Scientist: How does a nanobody grip a mostly helical surface where greasy side chains sit among charged and polar groups, which cost energy to pull away from water? Our target is a PIN domain nuclease from a Cupriavidus toxin-antitoxin system.

The target sequence is MKLLLDTHIALWAAKGSANLPSAAAALIGDASNEIYVSVISLWEIGVKASNGKLDVTATQASTVFDICGYRTLDINRFHIRTLDGLAMCPGHKDPFDRMLVAQALTEGMTLVTADAKMTAYRPTTRVV

The starting nanobody is EVQLVESGGGLVQAGGSLRLSCVASGITSNLGPMAWYRQPPGNERDWVATIFRERSLNADSVKGRFTVSRDNAKNTLYLQMNSLEPEDTATYYCWDFENGIWGQGTLVTVSS

In silico complex, binder last:
């Protein structure tokens, strides 16, 4: 399967963090799966770093994701077109998460997330 | 508390070699990604090399000349620098991704 990691899952997996859910660890560790991290996640990291909410920059995170063997998913106009048609989930307004769902839907990927609100986008999302 | 201490910097002539060390103390044995960065005088920090498990990546500017390695038993990260050029003159920093920390740096000066 092609798995797109949300930003938190990607950071936890790369750190070897105990916060990474065991279901996510099993998916990421399965050699038959292709692991992707979006440039949207790198952008979110950059925003959080500039606000002092993370102690890693987008560039640092990118080098880490590369050494972990995660593939980078760029953004394109087809992703944005999918976003225009994406239903609003009540109580879920995070523009980064909405774009990640749109990318996963466009590319035929499964978005791996720990956010329970993302069950609204199943089967595109896998809530762990 | 986790601390990183770099050593091995100094003055070397162009074409020479140096080996830098970064000793980690307070590490909980998680051997996540670690990296070397360098800051040339008057410039920003630039990525040099990253190591994770058995894999390493190098910046194009140092590919073939620098080798990053790790001794897990000693909690030590190494940077072997060969064929040094004056452009390699910088303060070299060790970085640990898991804890988000930097060392204090070790100065390398390459004379022509």
């Amino acid at each position: 399967m092609k798995l797109l990691l949300d930003t938190h899952i990607a950071l936890w997996a790369a750190k070897g963090s105990a916060n990474l859910p065991s279901a996510a660890a099993a998916l990421i560790g399965d050699a038959s799966n292709e692991i992707y991290v979006s440039v949207i996640s790198l952008w979110e990291i950059g925003v959080k770093a500039s606000n002092g909410k993370l102690d890693v920059t987008a560039t640092q995170a990118s080098t880490v994701f590369d050494i972990c063997g995660y593939r980078t998913l760029d953004i394109n106009r087809f992703h944005i077109r999918t976003l225009d048609g994406l239903a609003m989930c009540p109580g879920h307004k995070d523009p980064f998460d909405r774009m990640l769902v749109a990318q996963a839907l466009t590319e035929g990927m499964t978005l791996v997330t720990a956010d329970a609100k993302m069950t609204a986008y199943r089967p595109t999302t896998r809530v762990v | 508390e986790v601390q990183l201490v770099e050593s091995g910097g100094g003055l070397v002539q162009a074409g020479g070699s140096l080996r830098l060390s970064c000793v980690a103390s307070g590490i909980t044995s998680n051997l996540g990604p670690m990296a070397w960065y360098r800051q040339p005088p008057g410039n920003e920090r630039d990525w040099v090399a990253t190591i994770f498990r058995e894999r390493s990546l190098n910046a194009d500017s140092v590919k073939g000349r620098f080798t990053v390695s790790r001794d897990n038993a000693k909690n030590t990260l190494y940077l072997q620098m060969n064929s040094l050029e004056p452009e390699d003159t910088a303060t070299y920093y060790c970085w640990d991704f898991e804890n988000g920390i930097w060392g204090q740096g070790t100065l390398v000066t390459v004379s022509s």

Colleague: Every structure and verdict here comes from computation, with nothing measured. Numbering runs sequentially along each chain, without an antibody scheme. Each round is compared with the working design, meaning the best so far.

Scientist: Is F52M+L57N predicted to strengthen binding?

Colleague: No, predicted binding gets far weaker, so we keep the starting design. In the binder's CDR2, Phe52 lies against target Ile67 and Cys68, and Leu57 against target Asp66 and Ile67. The variant cannot be placed reliably. Losing nonpolar cover on that helix may be why, though neither mutation can be blamed alone.

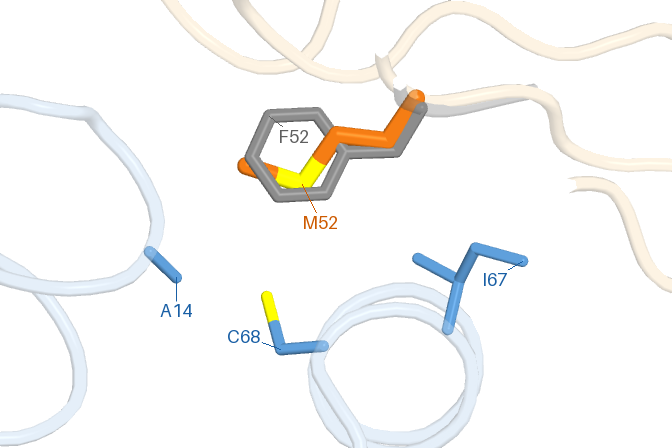
F52M near target Ala14, Ile67 and Cys68, with the old side chain gray, the new one orange and target residues blue. Each close-up shows one of several predicted models, with close polar atoms joined by dashes; a bond that most other predictions lack is treated as absent in the text.

Scientist: Before I put G100N on the order sheet, is it expected to hurt binding?

Colleague: No, it's predicted to be essentially neutral, and we leave it out. Binder Gly100 in CDR3 only grazes target Asp55. Asparagine hydrogen-bonds to that residue's backbone and rests against both it and target Val56. However, binder Trp95 loses contact with Val56, which may cancel the gain.

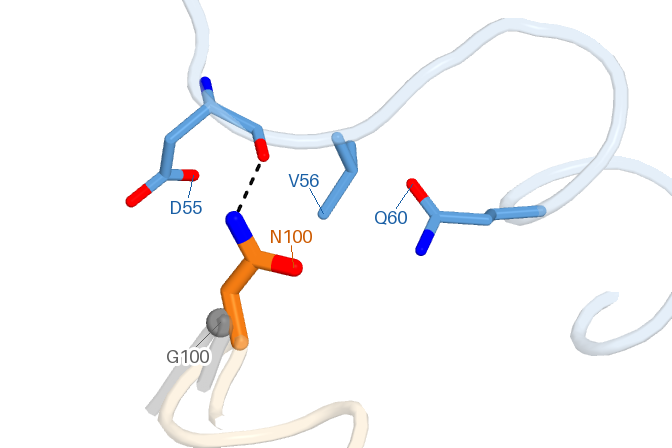
G100N with target Asp55, Val56 and Gln60.

Scientist: Tell me whether the F97S variant gains or loses affinity.

Colleague: It loses a great deal of predicted affinity. The ring of binder Phe97 in CDR3 spans target Ala14, Lys15, Val56 and Val64, linking separate stretches of the chain. With serine, no convincing complex forms, presumably because a small polar group cannot cover that largely nonpolar surface.

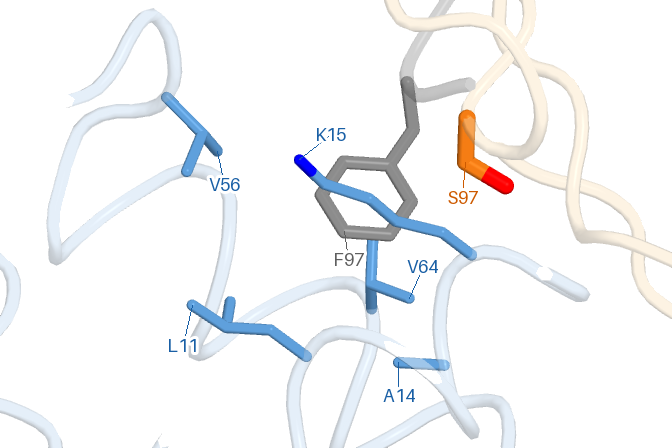
F97S among target Leu11, Ala14, Lys15, Val56 and Val64.

Scientist: Evaluate the effect of F52Y+F97L on affinity.

Colleague: Computed affinity decreases. Binder Tyr52 and Leu97 reach the same target residues as the phenylalanines they replace, but binder Pro33 loses touch with target Ile67. Keeping the same neighbours may not preserve the fit, though the two mutations' effects cannot be separated.

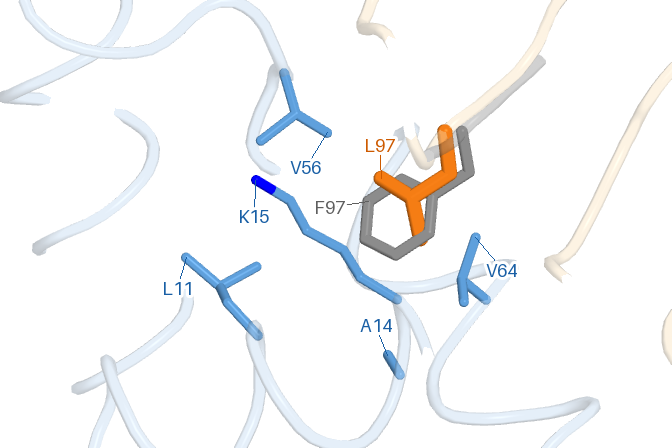
F97L among target Leu11, Ala14, Lys15, Val56 and Val64.

Scientist: In what direction, if any, would F97I+G100Y move binding?

Colleague: Sharply downward in the prediction, with no dependable bound arrangement. Binder Ile97 remains hydrophobic but replaces a flat ring with a branched shape, while Tyr100 adds bulk where glycine skims target Asp55. Either could upset how CDR3 sits.

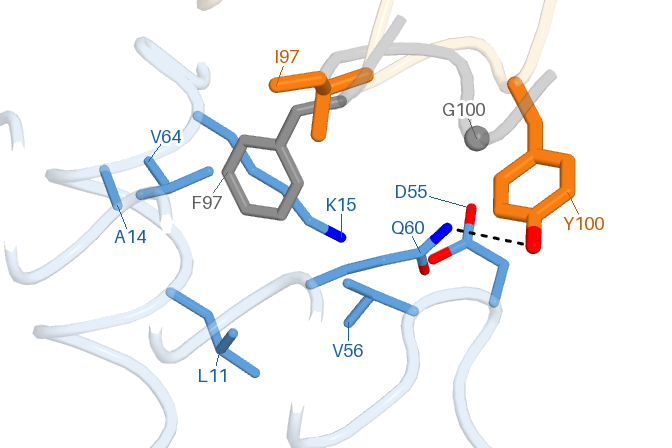
F97I+G100Y with target Leu11, Ala14, Lys15, Asp55, Val56, Gln60 and Val64.

Scientist: Does T50A+R55K make this a better binder?

Colleague: No, a worse one, as modelled. Binder Thr50 and Arg55, both in CDR2, rest on target Ile67, and the arginine also hydrogen-bonds to its backbone. Alanine hardly reaches it, and lysine keeps the contact without the bond. Binder Leu57 also lets go of target Asp66 and Ile67, suggesting a general loosening of CDR2.

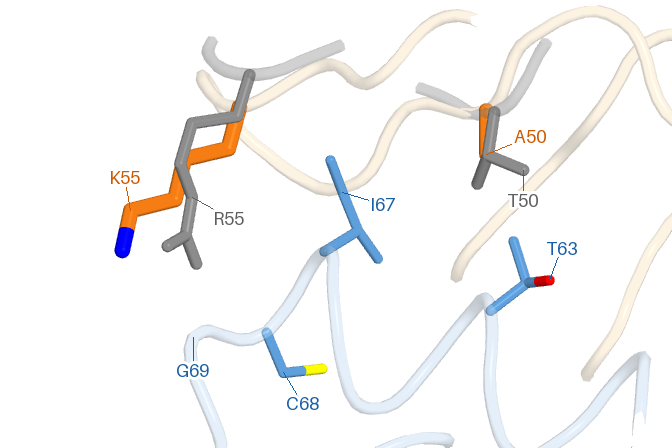
T50A+R55K with target Thr63, Ile67, Cys68 and Gly69.

Scientist: Does F52W strengthen binding?

Colleague: Yes, it strengthens predicted binding and enters the working design. Binder Trp52 leans on target Ile67 and Cys68, just as phenylalanine does. Since the partners are unchanged, my inference is that the broader ring covers this end of the helix more fully.

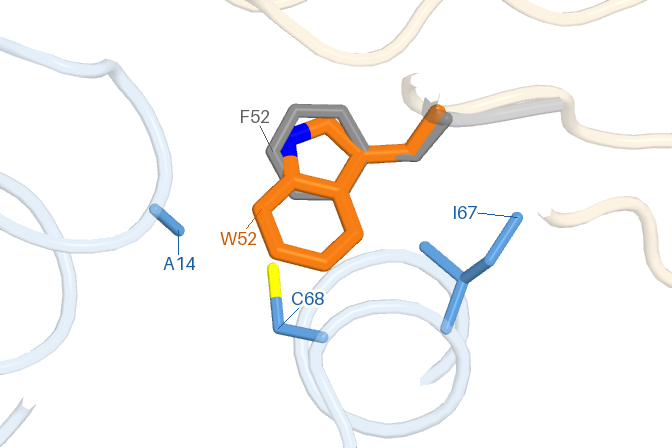
F52W near target Ala14, Ile67 and Cys68.

Scientist: Before I order F97G, does it hurt binding?

Colleague: Yes, predicted binding suffers badly. In the working design, binder Phe97 now reaches target Leu11 as well as Ala14, Lys15, Val56 and Val64. Glycine removes the whole side chain, and the binder finds no clear seat. As with serine, the likely problem is the space left by the ring.

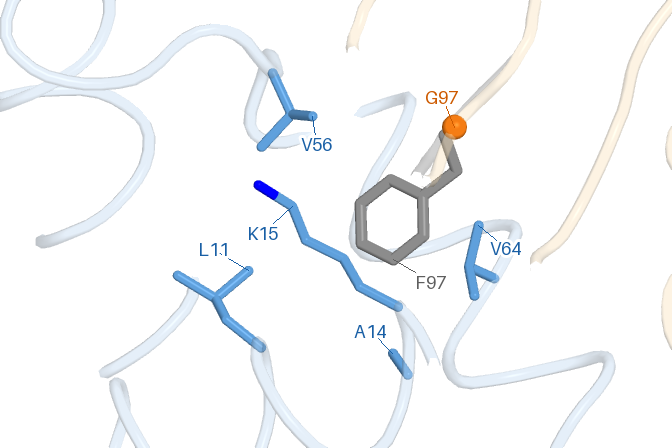
F97G among target Leu11, Ala14, Lys15, Val56 and Val64.

Scientist: Does the E98S variant gain or lose affinity?

Colleague: It gains predicted affinity, and we carry it forward with Trp52. Binder Glu98 in CDR3 scarcely meets target Lys15, despite their opposite charges, whereas serine hydrogen-bonds to that lysine's backbone. The benefit could come from the bond or from removing a poorly placed glutamate.

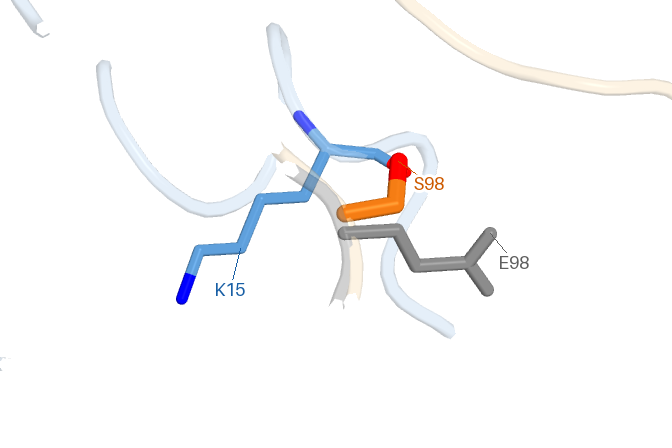
E98S beside target Lys15.

Scientist: Evaluate what W52D+S98K does to affinity.

Colleague: Predicted affinity decreases steeply, and no trustworthy complex emerges. The binder trades its ring over target Ile67 and Cys68 for a small acid, and gains a positive charge near target Lys15. Both lost packing and repulsion are plausible causes.

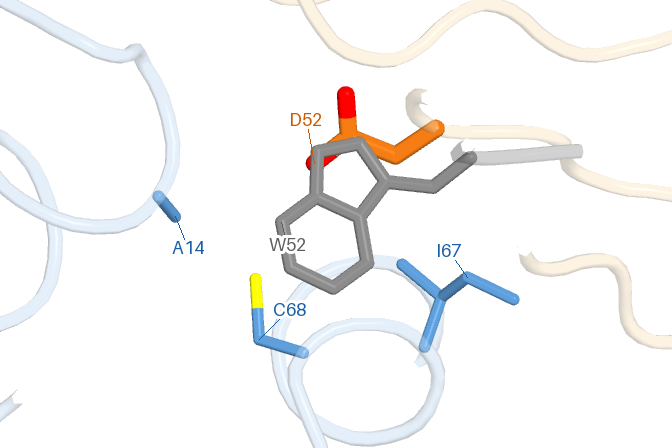
W52D near target Ala14, Ile67 and Cys68.

Scientist: Which way, if any, would R55E move binding?

Colleague: Far downward, as computed. Binder Arg55 now hydrogen-bonds to the backbones of both target Ile67 and Cys68. Glutamate still touches Ile67 but makes neither bond. Carbonyl oxygens at the end of a helix tend to welcome a positive hydrogen-bond donor, so an acid probably suits this spot poorly.

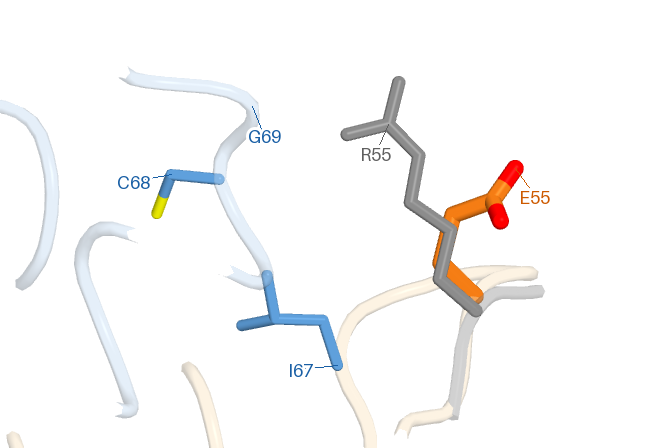
R55E with target Ile67, Cys68 and Gly69.

Scientist: Does W95I make the nanobody a better binder?

Colleague: No, it's predicted to be a much worse one. Binder Trp95 in CDR3 stretches across target Val56, Gln60 and Val64, and with isoleucine the binder's placement becomes uncertain. Being hydrophobic seems insufficient here without the ring's breadth.

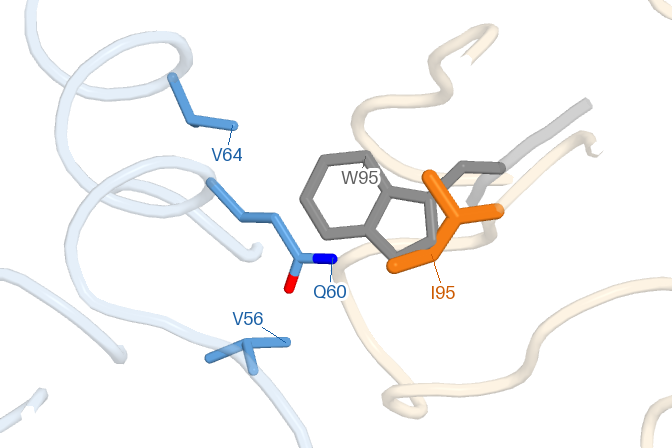
W95I with target Val56, Gln60 and Val64.

Scientist: Does S56P strengthen binding to the target?

Colleague: No, modelled binding gets far weaker, with no reliable docking. Binder Ser56 only brushes target Ile67, so its contacts don't explain this. Proline restricts the backbone and might distort CDR2 between binder Arg55 and Leu57, which both engage the target.

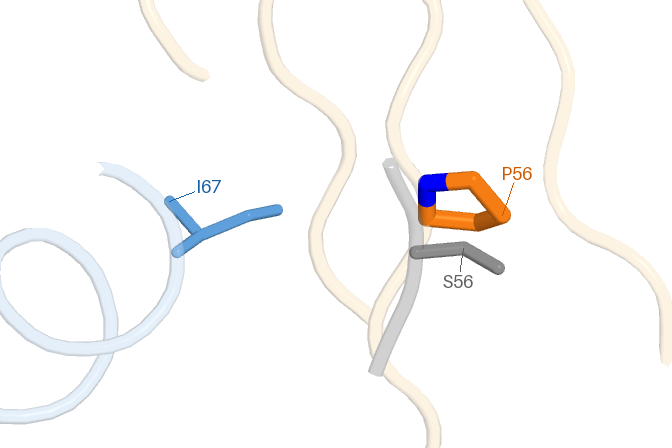
S56P beside target Ile67.

Scientist: Before W52Y+G100K goes on the order sheet, does it hurt binding?

Colleague: Yes, expected binding suffers severely, and the model settles on no clear complex. Binder Tyr52 offers target Ile67 and Cys68 a smaller ring, while binder Lys100 puts a long chain near target Asp55. Any attraction between those charges fails to rescue the pair, and either mutation could be responsible.

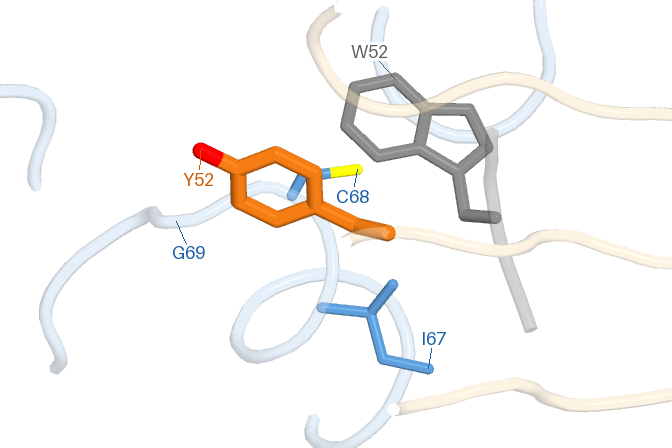
W52Y with target Ile67, Cys68 and Gly69.

Scientist: Tell me whether P33I+N99E gains or loses affinity.

Colleague: It gains computed affinity, so both mutations join the working design. Binder Pro33 in CDR1 by now rests only on target Val64, while isoleucine also reaches Ala14 and Ile67. Binder position 99 in CDR3 just skims target Asp55 either way. The contacts point toward the added nonpolar packing, but neither mutation appears alone, so credit stays with the pair.

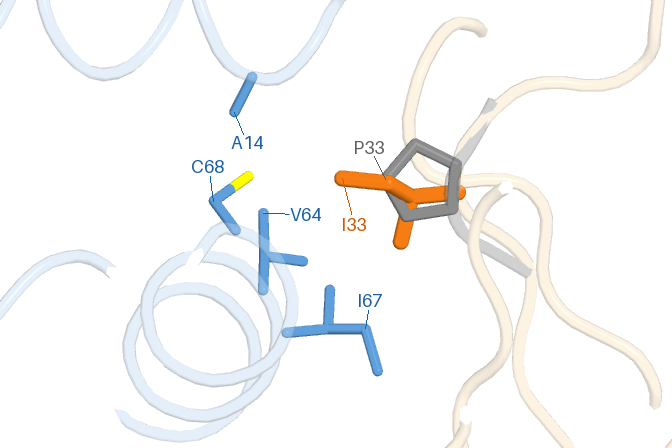
P33I among target Ala14, Val64, Ile67 and Cys68.

Scientist: Evaluate the effect of T50D on affinity.

Colleague: Modelled affinity decreases. Binder Asp50 touches target Ile67 just as threonine does, so the contacts alone give no explanation. Holding a charge against a hydrocarbon side chain, partly away from water, probably carries a cost.

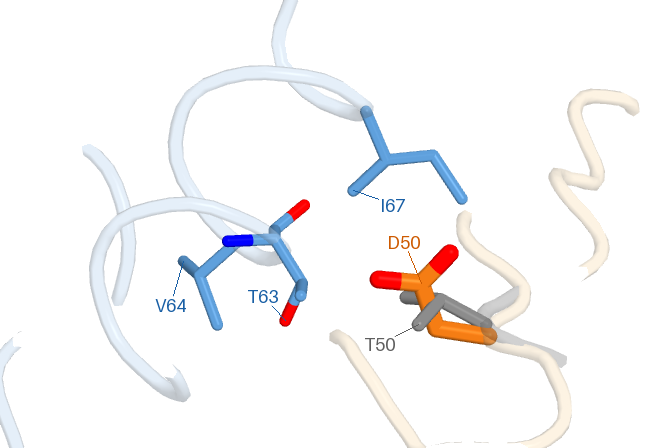
T50D with target Thr63, Val64 and Ile67.

Scientist: In what direction, if any, would S98A move binding?

Colleague: Predicted binding stays about where it is, so we keep binder Ser98. Alanine loses the hydrogen bond to the backbone of target Lys15 and makes only glancing contact. That suggests the earlier gain from E98S owes more to removing glutamate than to forming the bond.

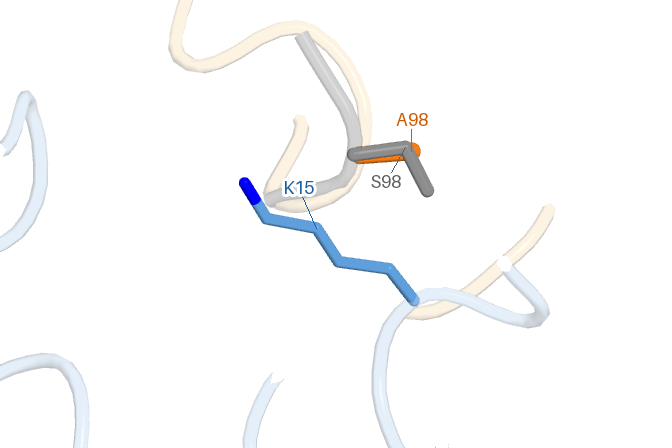
S98A beside target Lys15.

Scientist: Does L57Y+F97Y make this a better binder?

Colleague: No, a far worse one by prediction, without a credible bound position. Binder Tyr57 adds bulk where leucine meets target Asp66 and Ile67. Binder Tyr97 brings a hydroxyl to a ring that sits among target Leu11, Ala14, Val56 and Val64. Crowding or burial of a polar group could explain it, at either position.

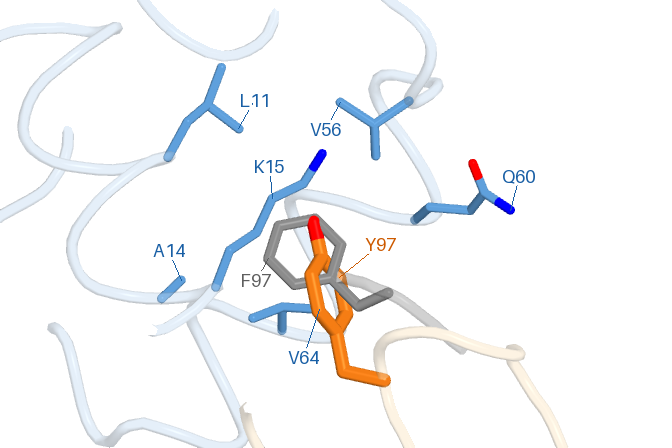
F97Y among target Leu11, Ala14, Lys15, Val56, Gln60 and Val64.

Scientist: Does I33T+S56E strengthen binding?

Colleague: No, predicted binding gets much weaker. Binder Thr33 keeps target Val64 and hydrogen-bonds to the backbone of target Ala14, but gives up isoleucine's packing against Ala14 and Ile67. Binder Glu56, like serine, hardly meets target Ile67, and binder Leu57 loses target Asp66. The new bond apparently cannot offset the lost packing, the added charge, or both.

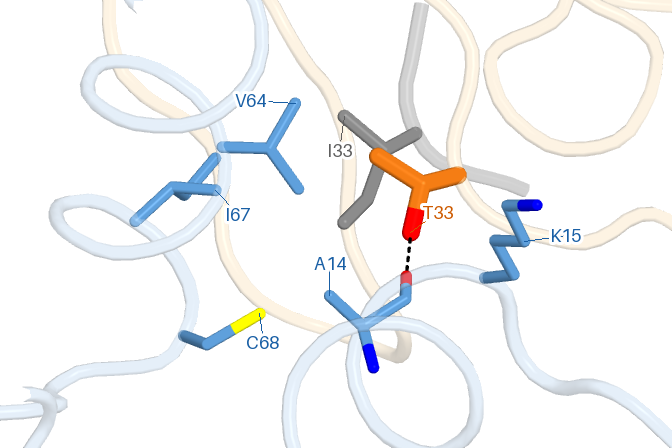
I33T among target Ala14, Lys15, Val64, Ile67 and Cys68.

Scientist: Which design comes out best overall?

Colleague: The one carrying P33I+F52W+E98S+N99E. It is predicted to bind far better than the starting nanobody, and its interface is modelled with confidence.

Its sequence is EVQLVESGGGLVQAGGSLRLSCVASGITSNLGIMAWYRQPPGNERDWVATIWRERSLNADSVKGRFTVSRDNAKNTLYLQMNSLEPEDTATYYCWDFSEGIWGQGTLVTVSS

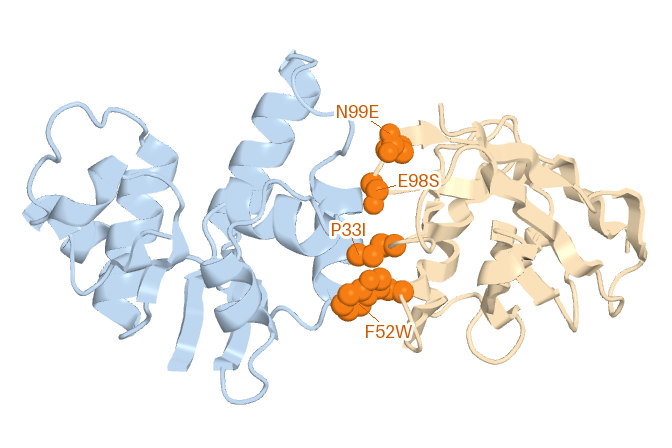
The whole final complex, with the target pale blue, the binder pale orange and side chains that differ from the start as orange spheres.

Scientist: So what does this target want from a binder?

Colleague: The predictions favor broad, well-fitted nonpolar cover. Binder Trp52 lies over target Ile67 and Cys68, binder Trp95 over target Val56, Gln60 and Val64, and binder Phe97 between those valines and the target helix bearing Leu11, Ala14 and Lys15. Every variant that replaces Phe97 fares worse, though only serine and glycine appear alone.

Around target Ile67, they favor aliphatic side chains at binder positions 33 and 57, judging from paired mutations, along with an uncharged Thr50 and an Arg55 that donates hydrogen bonds to the target backbone. At binder position 98, a small neutral residue seems enough.

They disfavor shrinking the binder's rings, placing acids at its positions 50, 55 or 98, and putting proline at 56. An extra hydrogen bond does not reliably improve predicted binding, so avoid giving up nonpolar packing to get one.